The target is the DUF503 domain-containing protein from Calditerrivibrio nitroreducens: MLIGSLLLKMNIPAARTLKDKRSVINSLKAKLRNKFNVSVAEVGDKDFWQSAEIAIVVVGDESALIDSQLQEVIKFVENTRDAFIVDIQQEIF

The starting antibody Fv, with VH and VL each numbered sequentially: VH: EVQLVESGGGLVQPGGSLRLSCAASGFTFNSYSVHWVRQAPGKGLEWVASITLNNGYTSYADSVKGRFTISADTSKNTAYLQMNSLRAEDTAVYYCARQPPGSVLRRFAYWGQGTLVTVSS VL: DIQMTQSPSSLSASVGDRVTITCRASQSINNYLAWYQQKPGKAPKLLIYSANNLQSGVPSRFSGSRSGTDFTLTISSLQPEDFATYYCQQAIYYTGEPVTFGQGTKVEIK

A model of the two together, with the target as the first chain:
């Protein structure tokens, strides 16, 4: 059993309040859950209105397959117009 | 503190071979990939090769494809560049570069000091 | 391959000047653009990543911006230690894409 994890550091430049950020991030989390078989949560910068850290986790039995799935997740997030990826951290363990 | 140290440079005749090493020290790197970047005297930076450590995928610049081979030994925290069929235009300082631990983006926060390769008859 | 066109190739400036260097990607690279500073005989030093994020330990006088495929490095008030060559780099992570650098901009004392 292998676990793939992805930590996305995000910038939300148009957010002017914490409510603005949460609207963007909650929409993104919902889209990810609908598109992919993943567990997703905001895990950092929860009090910052223009910054968020999003964790995504998958389970599998092949490292190369997990890596491919996580890359598709990243490509999906890249198409989000209201939030931008600042950094991408990945582990398979 | 974190250090990358290149070694294996030197003077070699055209058609010759060299093997470069890039050793990491200070803490165990869990870099997503390792890259070789070279700089000819008085010129800009040119990416040469990369290896993705979790799956062994390699990529090469067209100028070195078929002649250079990148590899890694993760148990030794070391990457290698085997350079065959060397040409005068391969003369450069060769740097290894790595992104921060865990980061997938090719933002190179860590560089070695470089090793000089001179290809001359 | 993604080409990075950097301008100017060199410039002369005085301490205290505002300096702007531009870099254009031949196709979309999202925000995946890094800026490096290099002094003679030294390895490059990462200044900015993901277009506008300052690397730890880099002075706040450095900033980056993006408009489409056009990227800008700005030094708000040039200091004596900022005379160096600057490179942009497309940092796209896609499998099979080569890493490419701009040709460099040498910033010289006037």
């Amino acid at each position: 059993m292998l676990i793939g994890s992805l930590l996305l550091k995000m910038n939300i430049p148009a957010a002017r309040t914490l409510k603005d950020k949460r609207s963007v991030i909650n929409s993104l989390k919902a889209k990810l859950r609908n598109k992919f078989n993943v567990s997703v949560a905001e895990v950092g910068d929860k009090d910052f209105w223009q910054s968020a850290e999003i964790a995504i986790v998958v389970v599998g039995d092949e490292s190369a397959l997990i890596d491919s799935q996580l890359q598709e997740v990243i490509k999906f997030v890249e198409n989000t117009r209201d939030a931008f990826i600042v950094d991408i951290q990945q582990e398979i363990f | 503190e974190v250090q990358l140290v290149e070694s294996g440079g030197g003077l070699v005749q055209p058609g010759g071979s060299l093997r470069l090493s890039c050793a990491a020290s200070g803490f165990t790197f869990n870099s997503y990939s390792v890259h070789w970047v070279r700089q000819a005297p008085g010129k800009g930076l040119e990416w040469v090769a990369s290896i993705t450590l979790n799956n062994g995928y390699t990529s090469y610049a067209d100028s070195v494809k078929g002649r250079f081979t990148i590899s890694a030994d993760t148990s030794k925290n070391t990457a290698y560049l085997q350079m065959n069929s060397l040409r005068a235009e391969d003369t450069a300082v060769y740097y290894c570069a790595r992104q921060p631990p865990g980061s997938v983006l090719r933002r190179f926060a860590y560089w070695g000091q470089g090793t000089l390769v001179t290809v001359s008859s | 391959d993604i080409q990075m066109t950097q301008s100017p190739s060199s410039l002369s400036a005085s301490v205290g000047d505002r300096v702007t260097i531009t870099c254009r990607a031949s196709q979309s690279i999202n925000n995946y653009l890094a800026w490096y500073q290099q002094k003679p005989g030294k390895a490059p030093k990462l200044l900015i990543y993901s277009a506008n994020n300052l690397q730890s330990g880099v002075p706040s006088r450095f900033s980056g911006s993006r408009s489409g495929t056009d990227f800008t490095l700005t030094i708000s008030s040039l200091q004596p230690e900022d005379f160096a060559t600057y490179y942009c780099q497309q940092a796209i992570y896609y499998t099979g894409e080569p890493v490419t650098f701009g040709q460099g901009t040498k910033v010289e004392i006037k």

All structures and binding effects here are model predictions, not experimental findings.

## VH 105 and VL 32

Do L to F at VH position 105 and Y to Q at VL position 32 leave binding intact?

Prediction: No, they impair it severely.

In the starting design, VH L105 in CDR-H3 rests against target I88, while VL Y32 in CDR-L1 lies against target E78 and hydrogen-bonds to it. The variant has no reliable modelled pose. Crowding by phenylalanine or loss of the tyrosine ring could be responsible. The starting design remains the current lead.

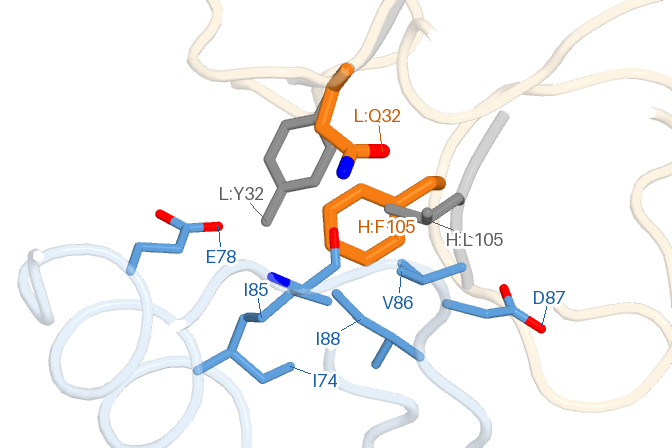
VH L to F at 105 and VL Y to Q at 32, overlaid on the starting pose near target E78 and I88, with old side chains gray, new ones orange and target residues blue. The close-ups each come from a single predicted structure, whose polar contacts are dashed; the text goes by what most predictions agree on, which may be fewer bonds.

## VH 103 and VL 49

How is the favourability of binding affected by S to E at VH position 103 and Y to S at VL position 49?

Prediction: It goes down sharply.

VH S103 hydrogen-bonds to target D87, and the framework residue VL Y49 grazes target V86. The model cannot place this variant with confidence. Glutamate beside an aspartate suggests charge repulsion, though losing the tyrosine may also matter. Neither substitution is kept.

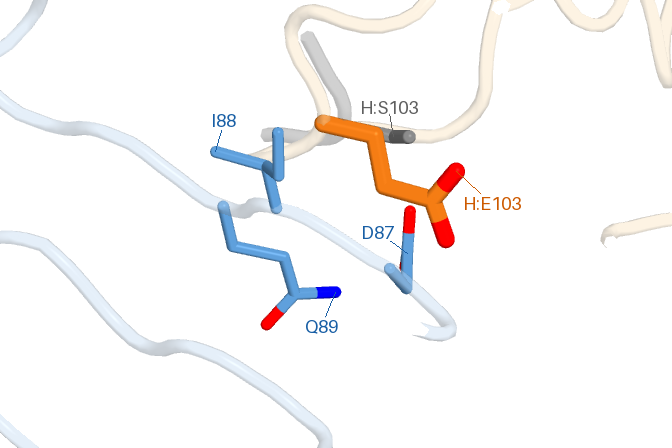
VH S to E at 103, overlaid on the starting pose near target D87, I88 and Q89.

## VL 53 and 93

Do N to W at VL position 53 and Y to L at VL position 93 improve recognition of the target?

Prediction: Yes, recognition improves.

In CDR-L2, N53 contacts only target V86, whereas tryptophan spreads across target K9, N11 and V86. In CDR-L3, leucine keeps Y93's contact with target I88 but gives up its packing on target I74 and E78 and its hydrogen bond to E78. VL Y94 also loses its bond to E78. The broad indole ring plausibly outweighs these losses, although the substitutions are tested together. This variant becomes the current lead.

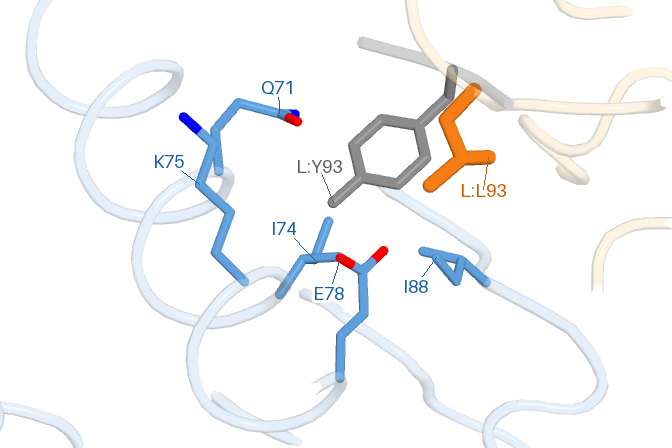
VL Y to L at 93, near target I74, E78 and I88.

## VL 31

Judge the variant with N to F at VL position 31: does binding drop?

Prediction: Yes, it drops.

N31 in CDR-L1 hydrogen-bonds to the backbone of target I85. Phenylalanine cannot do that and settles against target F84 instead. Elsewhere, VH gains contacts with target D67 and Q71, while VL W53 loses target N11. The ring contact seems a poor trade for the backbone bond, and N31 stays.

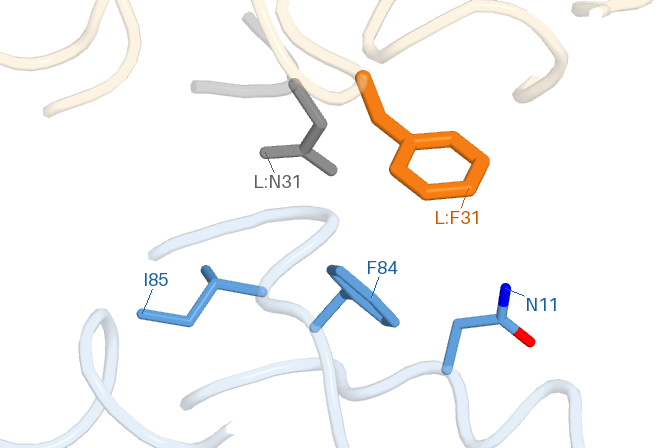
VL N to F at 31, near target F84 and I85.

## VL 53 and 93 again

Would W to P at VL position 53 and L to Q at VL position 93 help or hurt the interaction?

Prediction: Neither, really.

Proline keeps the contact with target V86 but loses target K9 and N11. Glutamine stays against target I88 and adds a hydrogen bond to target E78, and VL Y94 regains its own bond there. The polar gains may offset the lost packing. The current lead is unchanged.

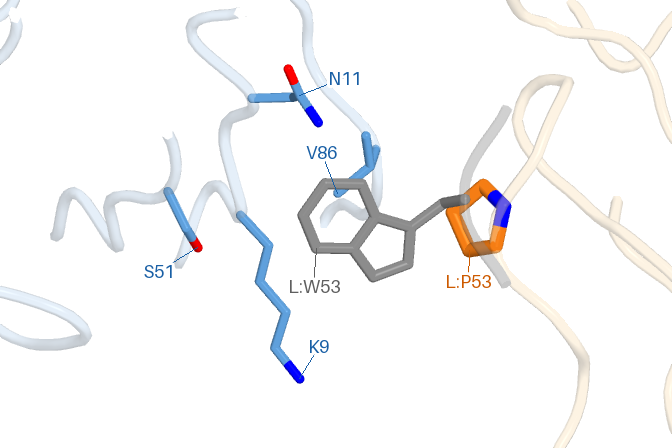
VL W to P at 53, near target K9, N11 and V86.

## VH 104

Does V to Y at VH position 104 leave binding intact?

Prediction: No, it impairs binding severely.

V104 in CDR-H3 makes a backbone-to-backbone hydrogen bond with target I88 and packs against the same residue. With tyrosine, no dependable pose emerges. The ring is probably too large to fit while the backbones stay paired, and the substitution is dropped.

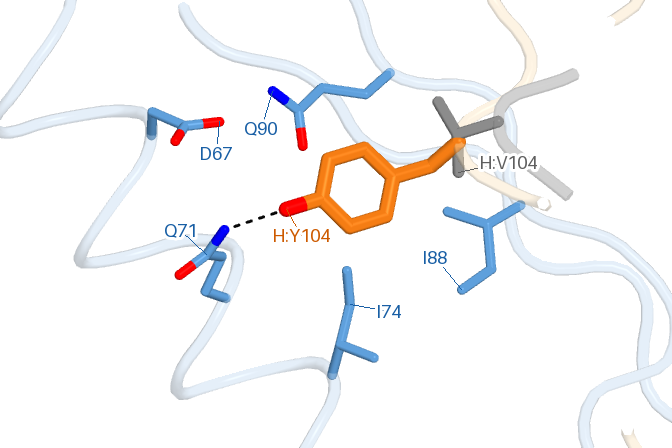
VH V to Y at 104, near target I74, I88 and Q90.

## VH 104 again

How is the favourability of binding affected by V to I at VH position 104?

Prediction: It goes up substantially.

Isoleucine preserves the backbone bond and packing with target I88, and also reaches target Q90. Like valine, it is beta-branched and suits an extended backbone, and its extra carbon probably fills the space more snugly. The Q90 contact alone is an incomplete explanation, since valine makes it in the starting design. This variant becomes the current lead.

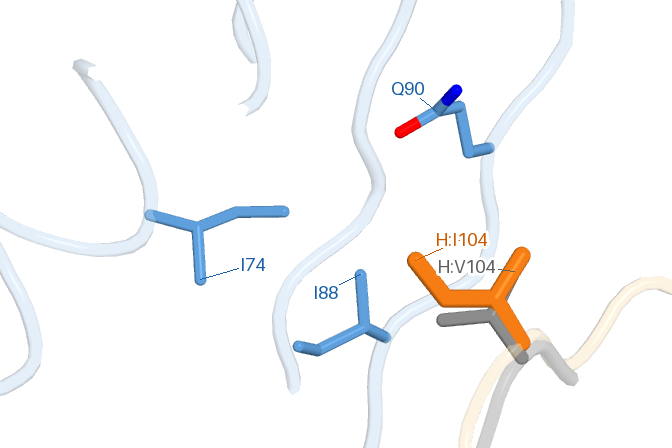
VH V to I at 104, near target I74, I88 and Q90.

## VL 53

Does W to K at VL position 53 improve recognition of the target?

Prediction: No, recognition worsens dramatically.

W53 covers target K9, N11 and V86, and the lysine variant cannot be placed reliably. It removes a broad packing surface and brings a positive charge near target K9. Because proline is tolerated in an earlier paired variant, the charge may be an important part of the penalty. W53 stays.

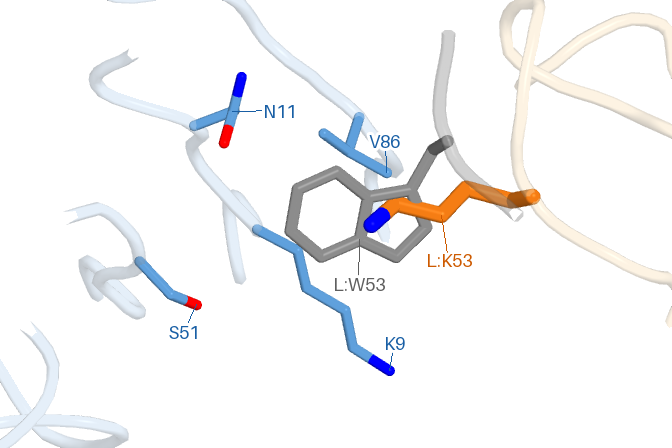
VL W to K at 53, near target K9, N11 and V86.

## VH 102 and 103

Judge the variant with G to N at VH position 102 and S to N at VH position 103: does binding drop?

Prediction: Yes, it drops.

The backbone bond from VH 102 to target Q90 survives, as does the hydrogen bond from VH 103 to target D87. N102 even adds packing and a hydrogen bond with target E91. The contacts do not explain the decline, though larger side chains might strain this stretch of CDR-H3. Neither is kept.

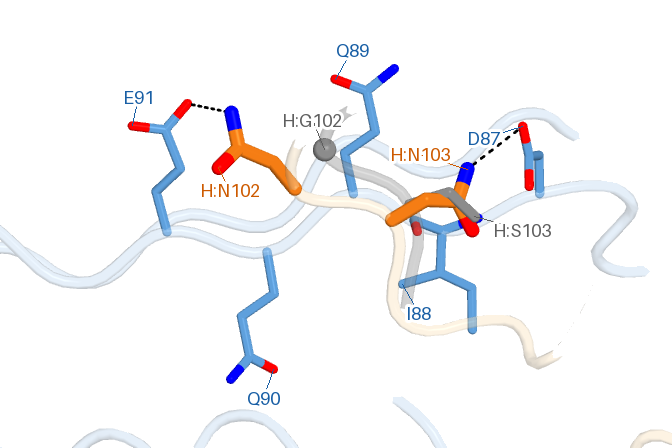
VH G to N at 102 and S to N at 103, near target D87, Q90 and E91.

## VH 104 and VL 53

Would I to V at VH position 104 and W to S at VL position 53 help or hurt the interaction?

Prediction: Hurt, and badly.

Valine keeps isoleucine's contacts with target I88 and Q90, but serine only brushes target V86, leaving target K9 and N11 uncovered. VL N31 loses its bond to the target I85 backbone, while VH gains contacts with target A64, D67 and Q71. Undoing the favourable isoleucine substitution probably contributes, and the smaller residue at VL 53 may add to the cost. The current lead stands.

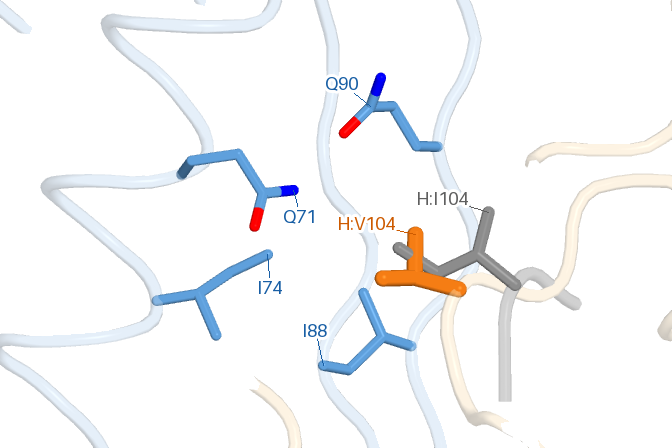
VH I to V at 104, near target I74, I88 and Q90.

## VL 52 and 94

Do N to Q at VL position 52 and Y to Q at VL position 94 leave binding intact?

Prediction: No, they impair it.

N52 in CDR-L2 lightly touches target N11, and Y94 in CDR-L3 lies against target K75. Neither glutamine holds a lasting contact. An aromatic ring suits the hydrocarbon stem of lysine, so its removal may be the larger loss, but the pair cannot be separated. Both are discarded.

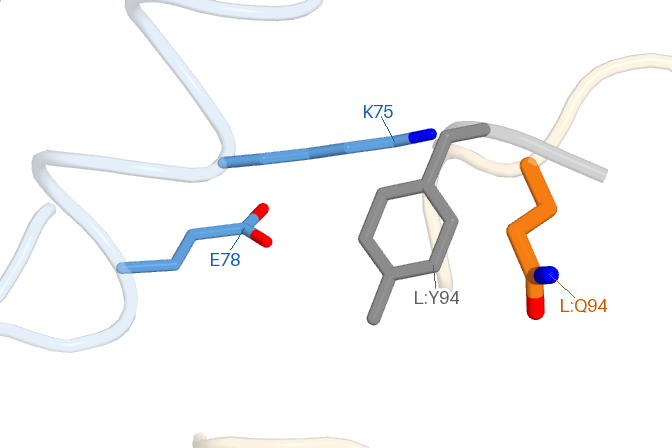
VL Y to Q at 94, near target K75 and E78.

## VH 102

How is the favourability of binding affected by G to D at VH position 102?

Prediction: It goes down.

Aspartate retains the backbone bond to target Q90 and adds packing against target Q89, but its negative charge sits close to target E91. VH I104 also loses contact with Q90. Repulsion is a likely factor, and since the variant with neutral asparagine here also declines, the loop may simply prefer glycine. G102 stays.

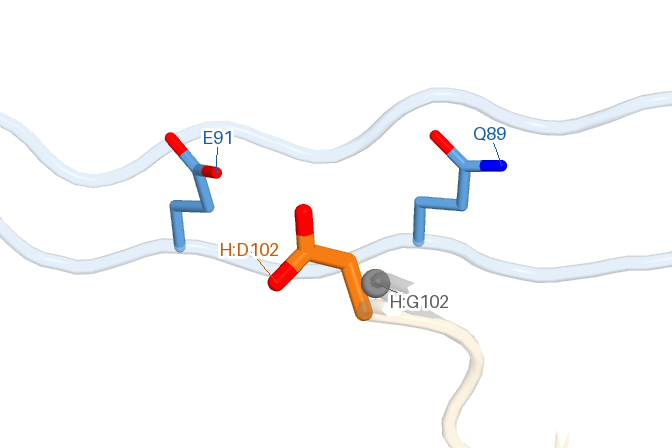
VH G to D at 102, near target Q89 and E91.

## VL 93

Does L to Q at VL position 93 improve recognition of the target?

Prediction: No, recognition is essentially unaffected.

In the current lead, L93 only skims target I74, E78 and I88. Glutamine skims the same residues and target Q71, without the E78 hydrogen bond it makes in the earlier paired variant. Neither side chain appears to contribute much, and leucine is retained.

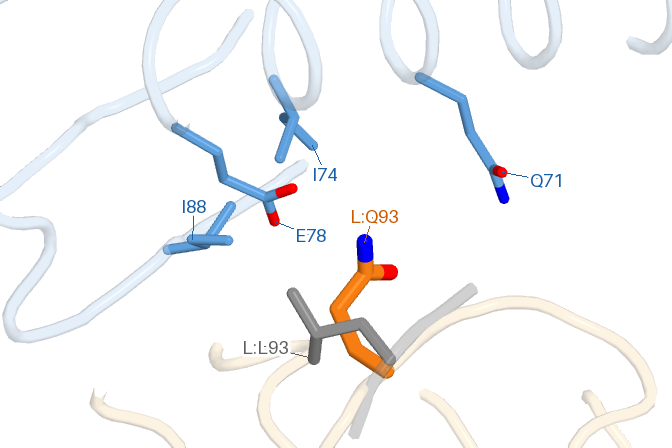
VL L to Q at 93, near target Q71, I74, E78 and I88.

## VL 30 and 31

Judge the variant with N to H at VL position 30 and N to R at VL position 31: does binding drop?

Prediction: Yes, it drops.

Histidine turns N30's faint contact with target E78 into firmer packing. Arginine leans on target F84 and forfeits N31's bond to the target I85 backbone. This echoes the phenylalanine result, although histidine's share is unknown. Both asparagines stay.

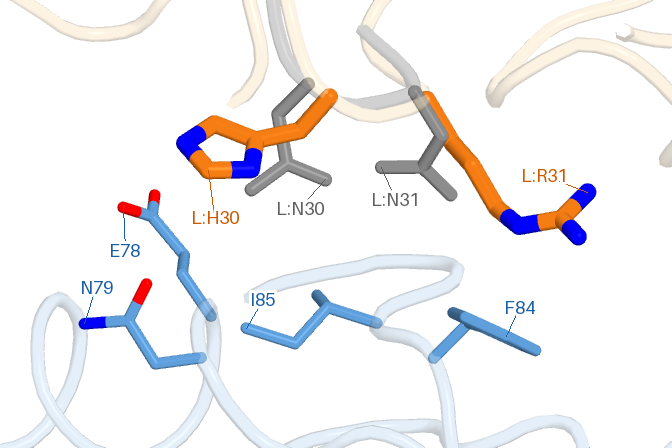
VL N to H at 30 and N to R at 31, near target E78, F84 and I85.

## VL 31 again

Would N to Y at VL position 31 help or hurt the interaction?

Prediction: Hurt.

Tyrosine also trades the hydrogen bond to the target I85 backbone for packing against target F84. The same exchange accompanies a decline with phenylalanine and arginine, suggesting that asparagine's short amide is well matched to this exposed backbone. N31 is kept.

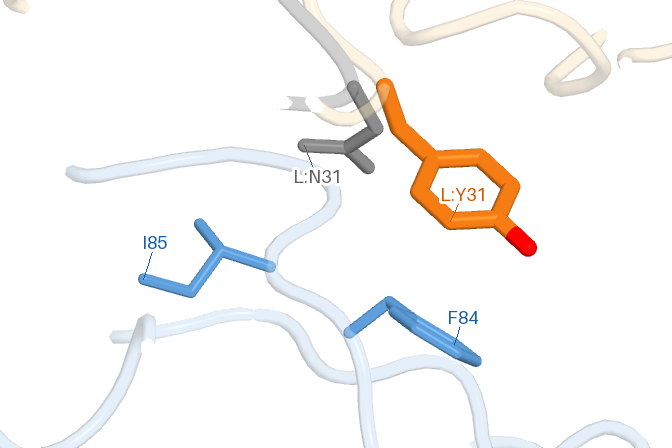
VL N to Y at 31, near target F84 and I85.

## VH 101 and 105

Do P to S at VH position 101 and L to Y at VH position 105 leave binding intact?

Prediction: No, they impair it severely.

Serine, like proline, just grazes target Q89. L105 lightly touches target V86, D87 and I88, whereas tyrosine presses on V86. VL S50 switches its hydrogen bond from the backbone of target V86 to that of I85, and VH S103 gains one to the target I88 backbone. The ring may disturb the fit along this strand, in line with the earlier phenylalanine variant, but neither variant isolates position 105. Losing proline could also loosen CDR-H3. The current lead stands.

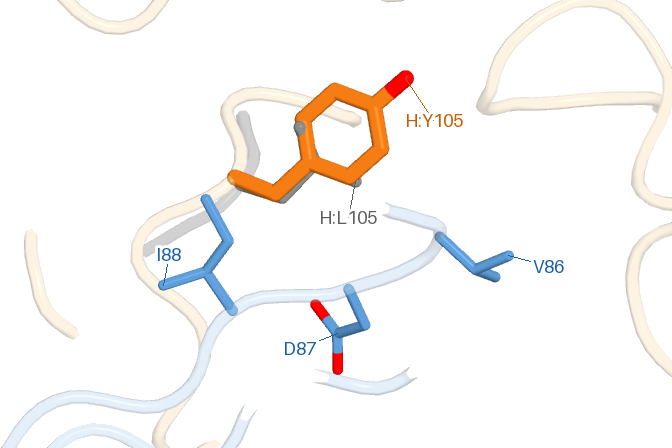
VH L to Y at 105, near target V86, D87 and I88.

## VH 57 and VL 93

How is the favourability of binding affected by Y to S at VH position 57 and L to Y at VL position 93?

Prediction: It goes up.

VH 57 in CDR-H2 makes no persistent target contact as either residue. At VL 93, restoring tyrosine replaces leucine's glancing contacts with packing on target I74, E78 and I88 and a hydrogen bond to E78. VH I104 loses its contact with target Q90. Tyrosine's combination of ring and hydroxyl is the likelier source of the gain, though an indirect effect of serine cannot be excluded. Both substitutions are kept.

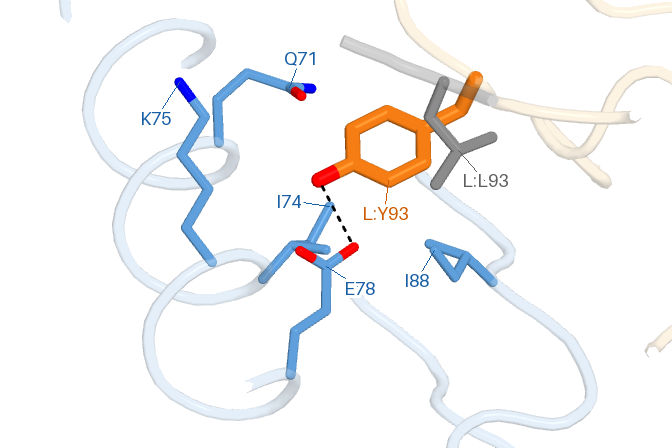
VL L to Y at 93, near target I74, E78 and I88.

## What this target wants

That last variant is the best overall, with a confidently modelled interface and far better predicted binding than the start. It carries Y to S at VH position 57, V to I at VH position 104 and N to W at VL position 53.

Its sequence is: VH: EVQLVESGGGLVQPGGSLRLSCAASGFTFNSYSVHWVRQAPGKGLEWVASITLNNGSTSYADSVKGRFTISADTSKNTAYLQMNSLRAEDTAVYYCARQPPGSILRRFAYWGQGTLVTVSS VL: DIQMTQSPSSLSASVGDRVTITCRASQSINNYLAWYQQKPGKAPKLLIYSANWLQSGVPSRFSGSRSGTDFTLTISSLQPEDFATYYCQQAIYYTGEPVTFGQGTKVEIK

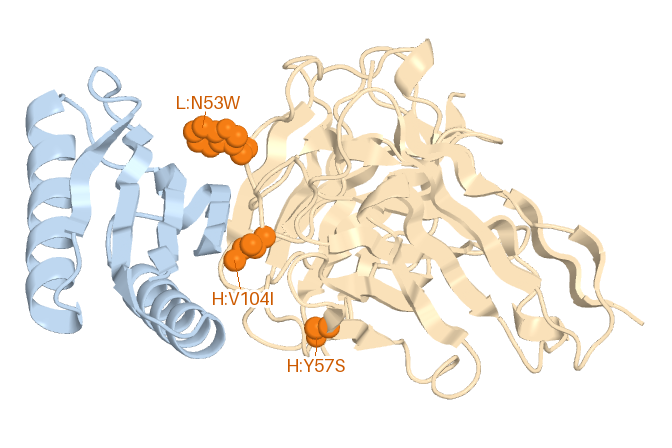
The final complex, with the target pale blue, the binder pale orange and side chains that differ from the start as orange spheres.

The predictions favor a binder that follows the target strand from I85 to Q90. VH G102 and I104 pair with the backbone of target Q90 and I88, while VL N31 and S50 use short polar side chains to bond to the backbone of target I85 and V86. Target D87 takes a hydrogen bond from VH S103 and a salt bridge from VH R107.

Around target I88, they favor aliphatic side chains: isoleucine at VH 104, the clearest single gain, and leucine at VH 105. Aromatics fit on either side of the strand, with VL W53 over target K9, N11 and V86, VL Y49 against V86, and VL Y32 and Y93 packing on and bonding to the helix residue E78 of the target.

The predictions argue against aromatic rings at VH 104 and probably VH 105, and against trading VL N31's backbone bond for contact with target F84. They also disfavor like charges: acidic residues near target D87 or E91, and lysine near target K9.